# Antibody Fv replacements at the interface with an iron-only hydrogenase system regulator

The target is a bacterial iron-only hydrogenase system regulator.

Target sequence: MATTIAVIGIIVEDMSSTPKLNAILHEHRTKIVGRMGLPYRQRGVHVISIVIDAPTEEISALTDRVSELPGVHAKTAYSNVVTDG

Starting Fv, numbered sequentially along each chain: VH: EVKLVESGGGLVQPGGSLRLACATSGFTFSDYYMSWVRQPPGKALEWLGFIRNKKFKETTEYSASVKGRFTISRDNSQSSLYLQMNTLRAEDSATYYCARSSTRLLLALDYWGQGTLVTVSA VL: DIVMTQSPSSLAVSAGEKVTMNCKSSQSVLDYDGKLPYLAWYQQKPGQSPKLLIYWGSYRHSGVPDRFTGSGSGTDFALTISSVQAEDLAVYYCKQNYDSQTFGGGTKLEIK

Here is the predicted structure of the unmutated complex.
Amino acid sequence: MATTIAVIGIIVEDMSSTPKLNAILHEHRTKIVGRMGLPYRQRGVHVISIVIDAPTEEISALTDRVSELPGVHAKTAYSNVVTDG
Amino acid sequence: EVKLVESGGGLVQPGGSLRLACATSGFTFSDYYMSWVRQPPGKALEWLGFIRNKKFKETTEYSASVKGRFTISRDNSQSSLYLQMNTLRAEDSATYYCARSSTRLLLALDYWGQGTLVTVSA
Amino acid sequence: DIVMTQSPSSLAVSAGEKVTMNCKSSQSVLDYDGKLPYLAWYQQKPGQSPKLLIYWGSYRHSGVPDRFTGSGSGTDFALTISSVQAEDLAVYYCKQNYDSQTFGGGTKLEIK
């Protein structure tokens, strides 16, 4: 199955969503190849950047699930890099 | 000056209902999450639930001990928080506190009221 | 639910002594990247409502004396009072704010 490399940017404004966010990301842990987290205290948000290598459909579904949580905003930057499944 | 004042406590029979209020001043109430916490006499504190701010649609979450029996609501125009308590039991006897929290403090309760006593007995 | 266990349940010390009280959670209360604990400490003096002392595991709330220090990470947290004052007579509670918010059972501090 063909996969692609993408970056998912996540901004958390509602810190009560963190347990469910972490659980969703954990379900995809084998496809996440890197991550960065930054608690941006001055603006009251947490910023999470995820590098994921997965089928496009899985990346899109993950982005949608995360964005459904209260106070969680996600956008995905897709690359043109296609990888062998 | 941040100020929270609970009211509405009193004596109530088992199975009864009671509505507590928390009047607030000194901050922009609609920007904050608000919590209810209780303390039975001589016992530890117990968090009961919170209500989110206006931005996050004032949705609520409850502890398992009160879910289904207690309802948290707010009136942002009057800067007031409410706790509706139904189907009261003897174990609900406690001092009830309102407390302010925000997502900036990872939901820590930074200001508390003085509490109102609820006694459930025949 | 995350269970918060405080120890000791009570202690008595002389004014000027250093005390440390402990709080242990049944699971991690850190953010997923392991940096920021959803842990707060509260002080409740006799006949008074609780007062926030420490948030984010180690940050003092406004007006809290610097003799109060929060420390620890993961599941093991501590509150230290470097030189106990008579007015520190209180019950101290830890509380996790990570999931379904829960308090510990409290540590009662008495001054001999």

All structures and outcomes here are computational predictions for the binding interface, not measurements.

## Trial 1: light p.Tyr59Asp

Light Tyr59, in CDR-L2, lies against target Arg41 and hydrogen-bonds to it. Following p.Tyr59Asp, the Fv is predicted to bind more strongly than the starting design and becomes the parent, the design on which further replacements are made. Asp59 forms a salt bridge with the arginine, and light Asp33 gains a hydrogen bond to the target Gly37 backbone. Charge pairing probably suits the arginine better than a neutral ring does.

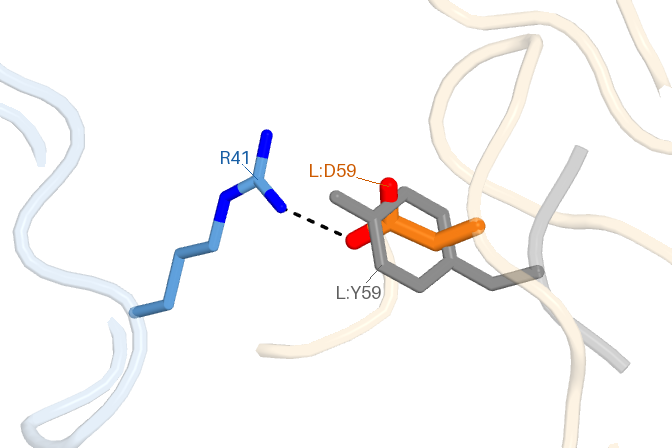
Light p.Tyr59Asp beside target Arg41, with the old side chain gray, the new one orange and the target blue. Dashes in these pictures mark polar contacts in a single prediction; the text counts only contacts that most of the models share.

## Trial 2: heavy p.Arg104Met / light p.Tyr98Trp

Heavy Arg104 touches target Gly44, while light Tyr98 rests on target Pro19 and hydrogen-bonds to Asn22. On evaluation, predicted binding is weaker than the parent's. Met104 still meets Gly44, but Trp98 lies against target Thr18 and Asn22 without the hydrogen bond. Light Tyr32 loses target Leu25, and light Asp99 loses Pro19. The bulkier indole may disturb its neighbours, although either replacement could be responsible.

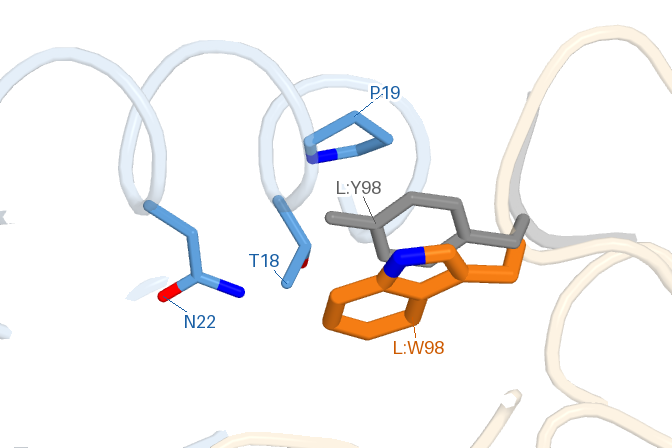
Light p.Tyr98Trp with target Thr18, Pro19 and Asn22.

## Trial 3: heavy p.Thr103Gln / light p.Asp59Tyr

Heavy Thr103, in CDR-H3, hydrogen-bonds to the target Glu13 backbone and touches Asp14 and Met15; light Asp59 pairs with target Arg41. The variant is expected to associate about as readily as the parent, which is retained. Gln103 bonds to the Met15 backbone and heavy Leu107 gains contact with Met15, while Tyr59 gives up the salt bridge. A heavy-chain gain may be offsetting the light-chain reversion.

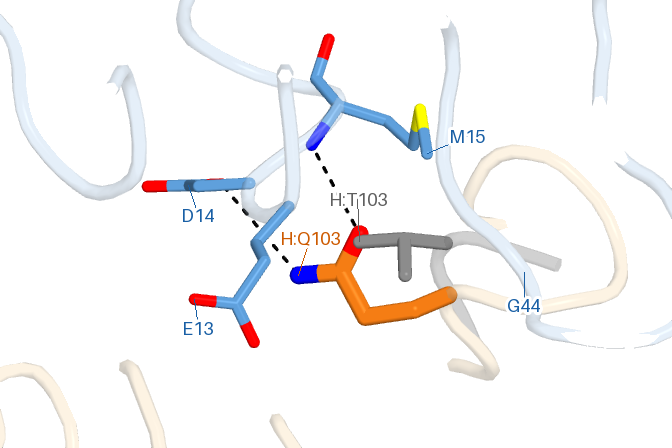
Heavy p.Thr103Gln with target Glu13, Asp14, Met15 and Gly44.

## Trial 4: heavy p.Thr103Gln

Heavy Thr103, which contacts target Glu13, Asp14 and Met15, is now replaced alone. The variant behaves as an improved binder in the predictions and becomes the parent. Gln103 moves the backbone hydrogen bond from Glu13 to Met15 and rests against that methionine, which heavy Leu107 now also touches. The longer amide side chain appears better placed to engage Met15.

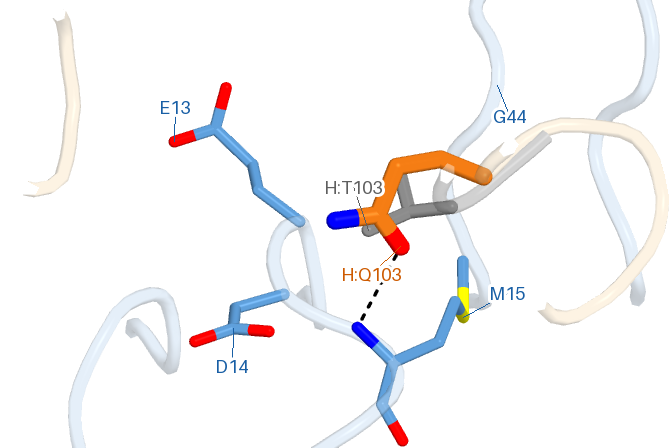
Heavy p.Thr103Gln beside target Glu13, Asp14, Met15 and Gly44.

## Trial 5: heavy p.Phe56Leu

Heavy Phe56, in CDR-H2, covers target Glu13, Asp14 and Gly71. Following p.Phe56Leu, the Fv is predicted to bind about as strongly as before, and the parent stays. Leu56 keeps the contacts with Glu13 and Asp14 but not Gly71, suggesting that the ring's extra reach contributes little.

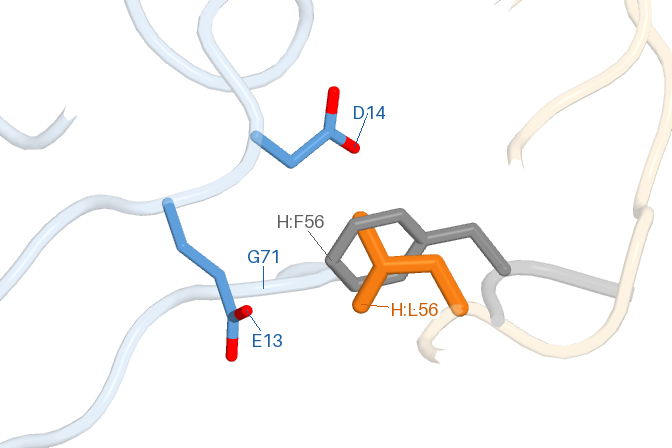
Heavy p.Phe56Leu with target Glu13, Asp14 and Gly71.

## Trial 6: heavy p.Lys55Tyr / light p.Leu30Gln

Heavy Lys55 forms a salt bridge with target Glu13, and light Leu30 only grazes target Asn22. Evaluated together, the replacements weaken computed binding and are dropped. Tyr55 offers Glu13 a neutral hydrogen bond, while Gln30 remains marginal. The lost charge pair is the likelier cause, though it is not tested separately.

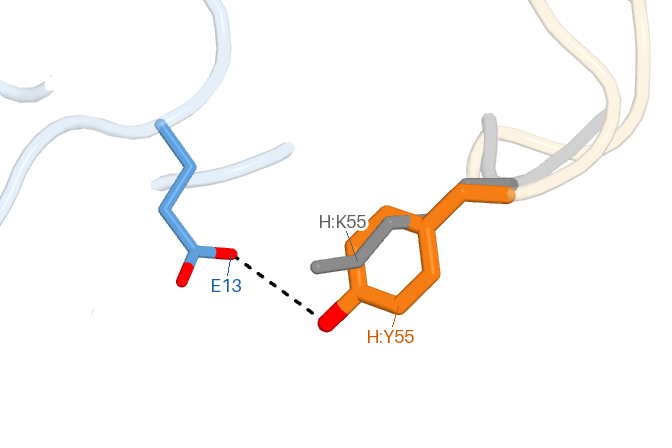
Heavy p.Lys55Tyr with target Glu13.

## Trial 7: light p.Leu36Met / p.Gln101His

Light Leu36, in CDR-L1, touches target Pro39; light Gln101, in CDR-L3, makes no consistent contact. The variant is predicted to associate more readily than the parent, and both replacements are carried forward. Met36 spans target Met15, Pro39 and His46, while His101 stays unengaged. Light Asp33 gains a hydrogen bond to His46, and light Lys35 reaches Pro39 and the target Gly37 backbone, although heavy Tyr33 loses its packing against target Asp14. The longer, flexible methionine plausibly fills this surface better, but a contribution from His101 cannot be excluded.

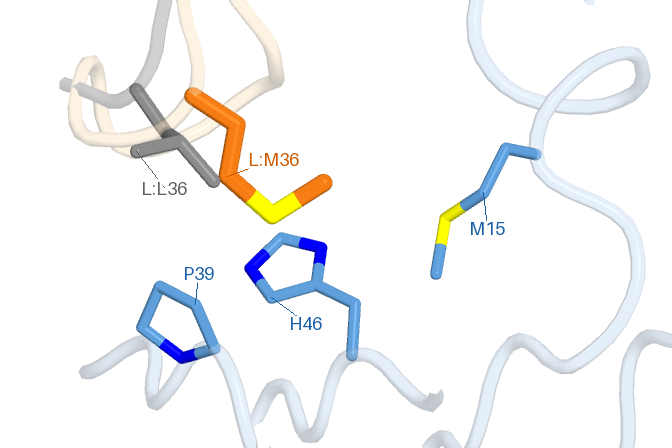
Light p.Leu36Met with target Met15, Pro39 and His46.

## Trial 8: light p.Lys35His

Light Lys35 hydrogen-bonds to the target Gly37 backbone and lies along Gly37 and Pro39. The modelled variant behaves much like the parent and is not adopted. His35 preserves the hydrogen bond and the Pro39 contact, so these may matter more than lysine's charge.

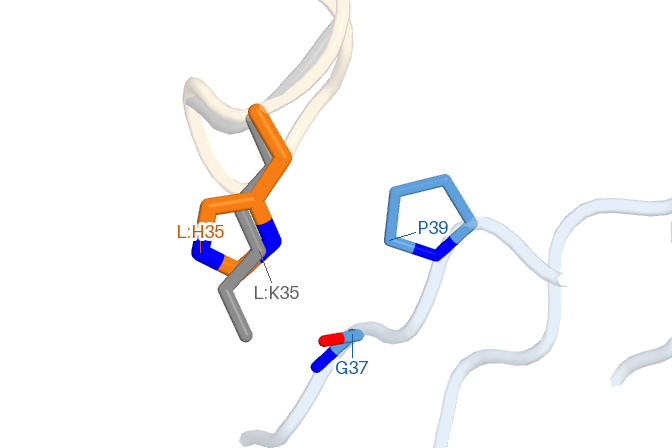
Light p.Lys35His with target Gly37 and Pro39.

## Trial 9: light p.Asp33Tyr

Light Asp33 sits against target Gly37 and hydrogen-bonds to its backbone and to target His46. Following p.Asp33Tyr, the Fv is expected to bind more weakly, so aspartate stays. Tyr33 instead contacts target Asn22, Leu25, Ile32, Arg35, Ile48 and Ile50. The aspartate's hydrogen bonds disappear, as do those from light Lys35 and Tyr38 to the target backbone. The added, largely hydrophobic contact apparently fails to repay the loss of this polar network.

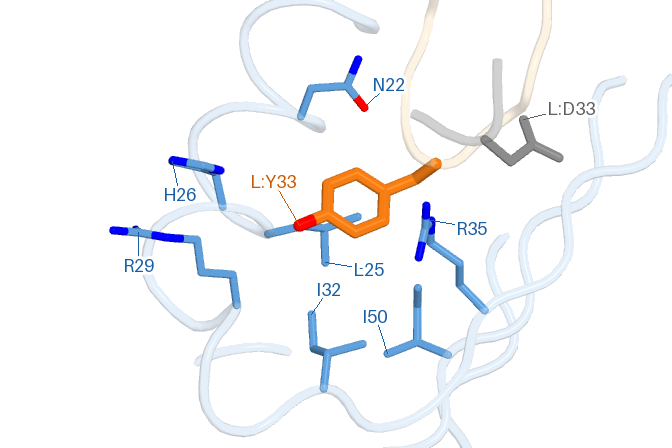
Light p.Asp33Tyr with target Asn22, Leu25, His26, Arg29, Ile32, Arg35 and Ile50.

## Trial 10: light p.Tyr38His / p.Trp56Gln

Light Tyr38 touches target Met15 and Thr18, hydrogen-bonding to Thr18 and the Met15 backbone. Light Trp56 lies over target Pro39 and Arg41. On evaluation, the pair is predicted to bind more weakly than the parent. His38 keeps only its packing against Thr18, Gln56 scarcely reaches its partners, and heavy Gln103 no longer rests on Met15. Both smaller side chains cover less of the target, and either may account for the decline.

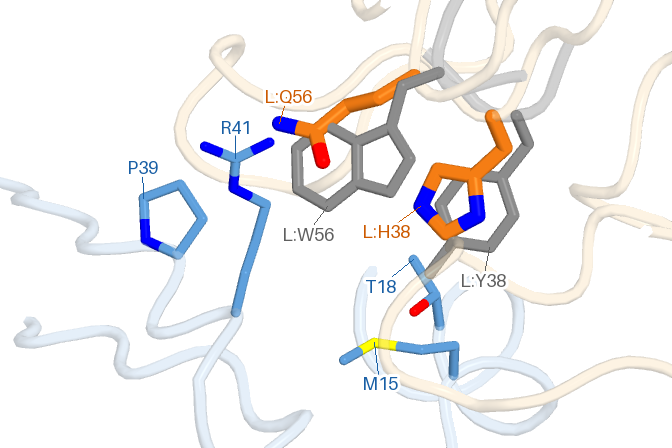
Light p.Tyr38His / p.Trp56Gln with target Met15, Thr18, Pro39 and Arg41.

## Trial 11: heavy p.Gln103Thr / light p.Met36Leu

Heavy Gln103 touches target Asp14 and Met15 and bonds to the Met15 backbone; light Met36 spans target Met15, Pro39 and His46. This double reversion is computed to associate far less readily than the parent. Thr103 merely touches Met15, and Leu36 reaches only Pro39. Heavy Leu107 also loses Met15, and light Asp33 its bond to His46. The large decline plausibly reflects both chains loosening around Met15 at once.

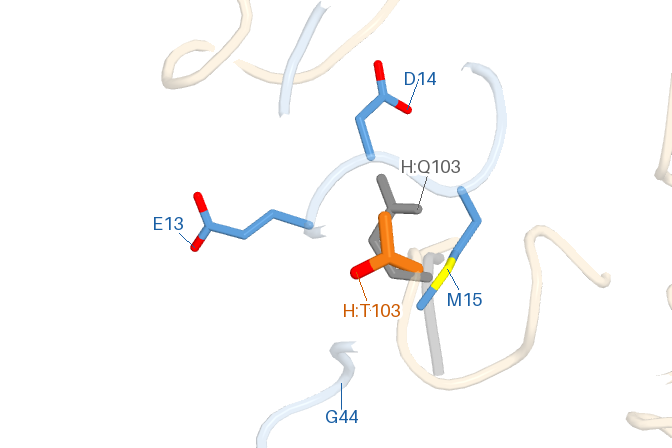
Heavy p.Gln103Thr with target Glu13, Asp14, Met15 and Gly44.

## Trial 12: heavy p.Phe56Lys / light p.Asp31Thr

Heavy Phe56 covers target Glu13, Asp14 and Gly71, while light Asp31 touches and hydrogen-bonds to target His46. The variant behaves as a compromised binder in the predictions and is set aside. Lys56 lies against both acidic residues without forming a salt bridge. Thr31 touches His46 without a hydrogen bond, and light Lys35 loses target Pro39. The contacts do not reveal which replacement is costly.

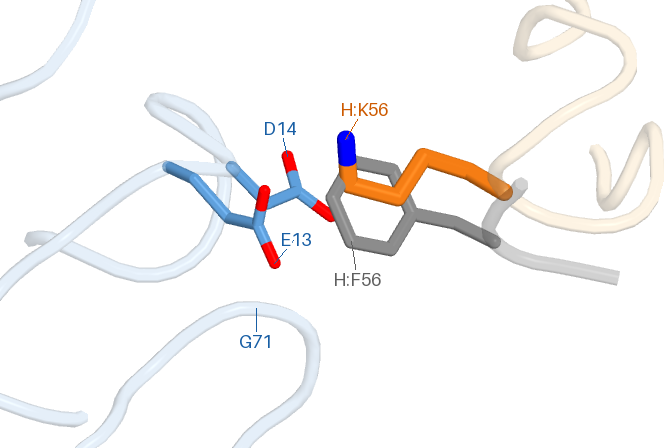
Heavy p.Phe56Lys with target Glu13, Asp14 and Gly71.

## Trial 13: light p.Asp31Ser / p.Tyr98Phe

Light Asp31 hydrogen-bonds to target His46; light Tyr98 rests on target Thr18 and Pro19 and bonds to Asn22. Following both replacements, the Fv is predicted to bind more strongly and becomes the parent. Ser31 only brushes the target, and Phe98 keeps the ring contacts without the hydrogen bond. The backbones of light Leu30 and Tyr32 gain bonds to target Asn22 and Arg35, respectively, while light Asp33 loses its bond to target Gly37. CDR-L1 may settle more comfortably, but the same backbone bonds appear in trial 12, so they cannot alone explain the gain.

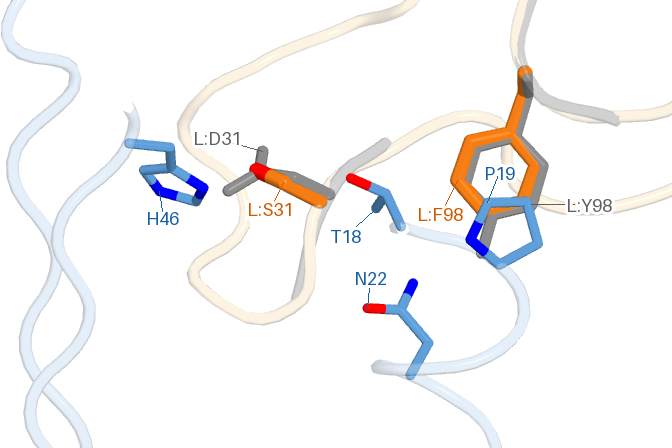
Light p.Asp31Ser / p.Tyr98Phe with target Thr18, Pro19, Asn22 and His46.

## Trial 14: heavy p.Leu106Phe / light p.Phe98Tyr

Heavy Leu106 touches target Met15, and light Phe98 meets target Thr18 and Pro19. Evaluated together, the replacements give weaker predicted binding than the parent's. Phe106 still contacts Met15 and Tyr98 regains its bond to target Asn22, but light Met36 loses Met15 and heavy Arg104 loses its bond to the target Arg41 backbone. Crowding around Met15 is one possible cause, and the restored hydroxyl is another.

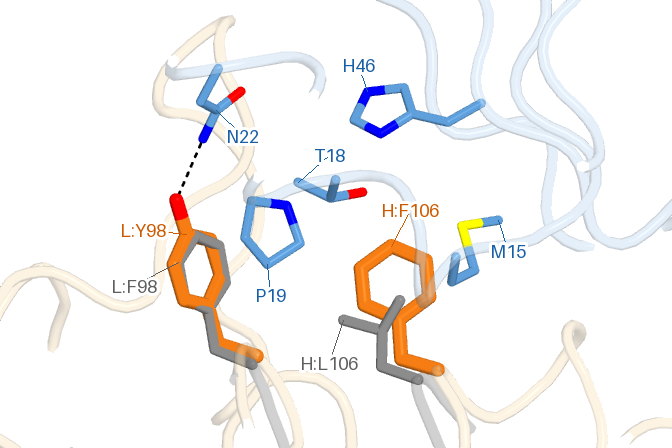
Heavy p.Leu106Phe / light p.Phe98Tyr with target Met15, Thr18, Pro19, Asn22 and His46.

## Trial 15: heavy p.Leu107Val

Heavy Leu107, in CDR-H3, lies against target Met15 and Ser16. The variant is expected to associate far less readily than the parent. Val107 keeps Met15 but falls short of Ser16; heavy Arg52 also loses its hydrogen bond to Ser16, and light Met36 its contact with Met15. Leucine's reach seems to support neighbouring contacts in a way that the shorter, β-branched valine cannot.

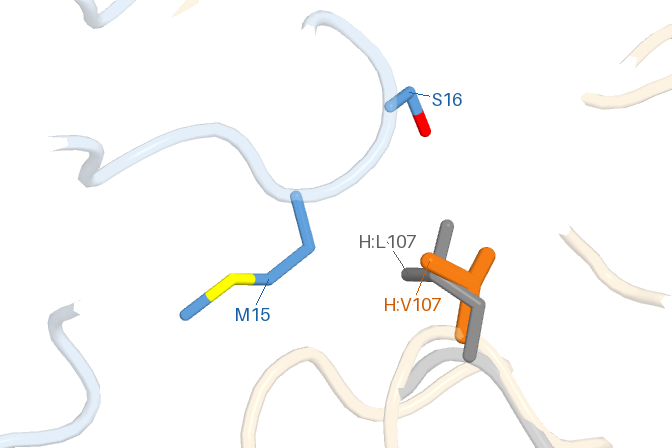
Heavy p.Leu107Val with target Met15 and Ser16.

## Trial 16: light p.Tyr38His

Light Tyr38, which touches and hydrogen-bonds to target Met15 and Thr18, is now replaced alone. The modelled variant behaves as a weaker binder, and tyrosine stays. His38 touches only Thr18 and makes neither bond, and heavy Arg104 loses its bond to the target Arg41 backbone. Histidine is probably too short to stand in for the phenol.

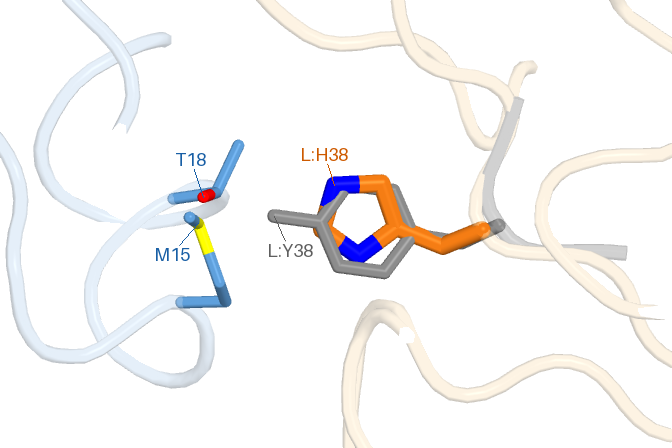
Light p.Tyr38His with target Met15 and Thr18.

## Trial 17: light p.Ser31Tyr / p.Tyr38Asn

Light Ser31 skims target Thr18, Asn22 and His46, while light Tyr38 bonds to target Thr18 and the Met15 backbone. Following both replacements, the Fv is predicted to bind far more weakly than the parent. Neither new side chain can be placed reliably, so the contacts offer no explanation. Added bulk at position 31 and loss of the phenol at 38 are only tentative causes.

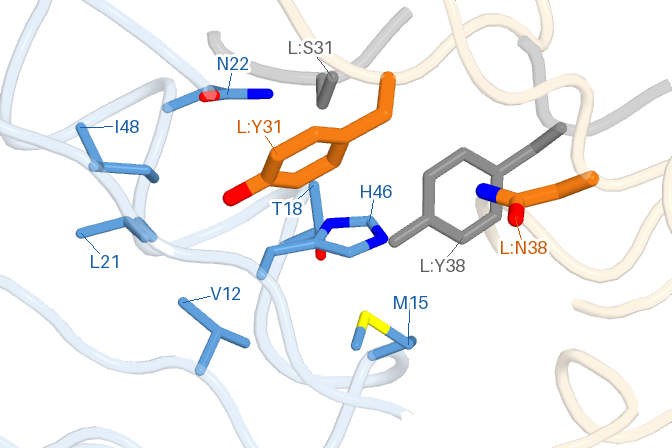
Light p.Ser31Tyr / p.Tyr38Asn with target Val12, Met15, Thr18, Leu21, Asn22, His46 and Ile48.

## Final design and target preferences

The best design comes from trial 13 and carries heavy p.Thr103Gln with light p.Asp31Ser / p.Leu36Met / p.Tyr59Asp / p.Tyr98Phe / p.Gln101His. Its predicted binding is far better than the starting design's, and its interface is modelled with confidence.

Final sequence: VH: EVKLVESGGGLVQPGGSLRLACATSGFTFSDYYMSWVRQPPGKALEWLGFIRNKKFKETTEYSASVKGRFTISRDNSQSSLYLQMNTLRAEDSATYYCARSSQRLLLALDYWGQGTLVTVSA VL: DIVMTQSPSSLAVSAGEKVTMNCKSSQSVLSYDGKMPYLAWYQQKPGQSPKLLIYWGSDRHSGVPDRFTGSGSGTDFALTISSVQAEDLAVYYCKQNFDSHTFGGGTKLEIK

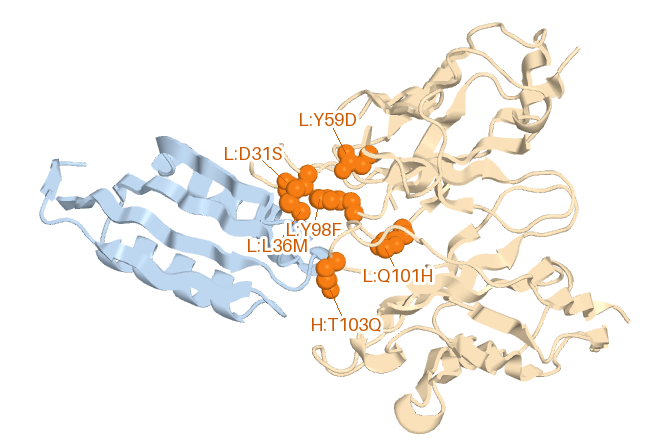
The final complex, with the target pale blue, the Fv pale orange and side chains that differ from the start as orange spheres.

The predictions favor a binder that surrounds target Met15, Ser16 and Thr18 with side chains of sufficient reach. Single replacements support glutamine at heavy 103, leucine at heavy 107 and tyrosine at light 38. Leucine at heavy 106 and methionine at light 36 complete this patch, on evidence from paired replacements. Beside it, a small serine at light 31 and phenylalanine at light 98 are favored in combination.

Around this core, the predictions favor complementary charges: light Asp59 against target Arg41 and, less directly tested, heavy Lys55 against target Glu13. Heavy Arg52 pairs with target Asp14 but is never varied. Light 33 suits a small polar residue that can bond to target His46, and light Trp56 provides broad cover for target Pro39 and Arg41. Heavy 56 tolerates leucine, and light 35 tolerates histidine.

The predictions argue against shortening heavy Leu107 or light Tyr38, giving up the salt bridges, or placing a large ring at light 33. Larger rings at heavy 106 and light 31 or 98 also warrant caution, although each is tried only alongside another replacement.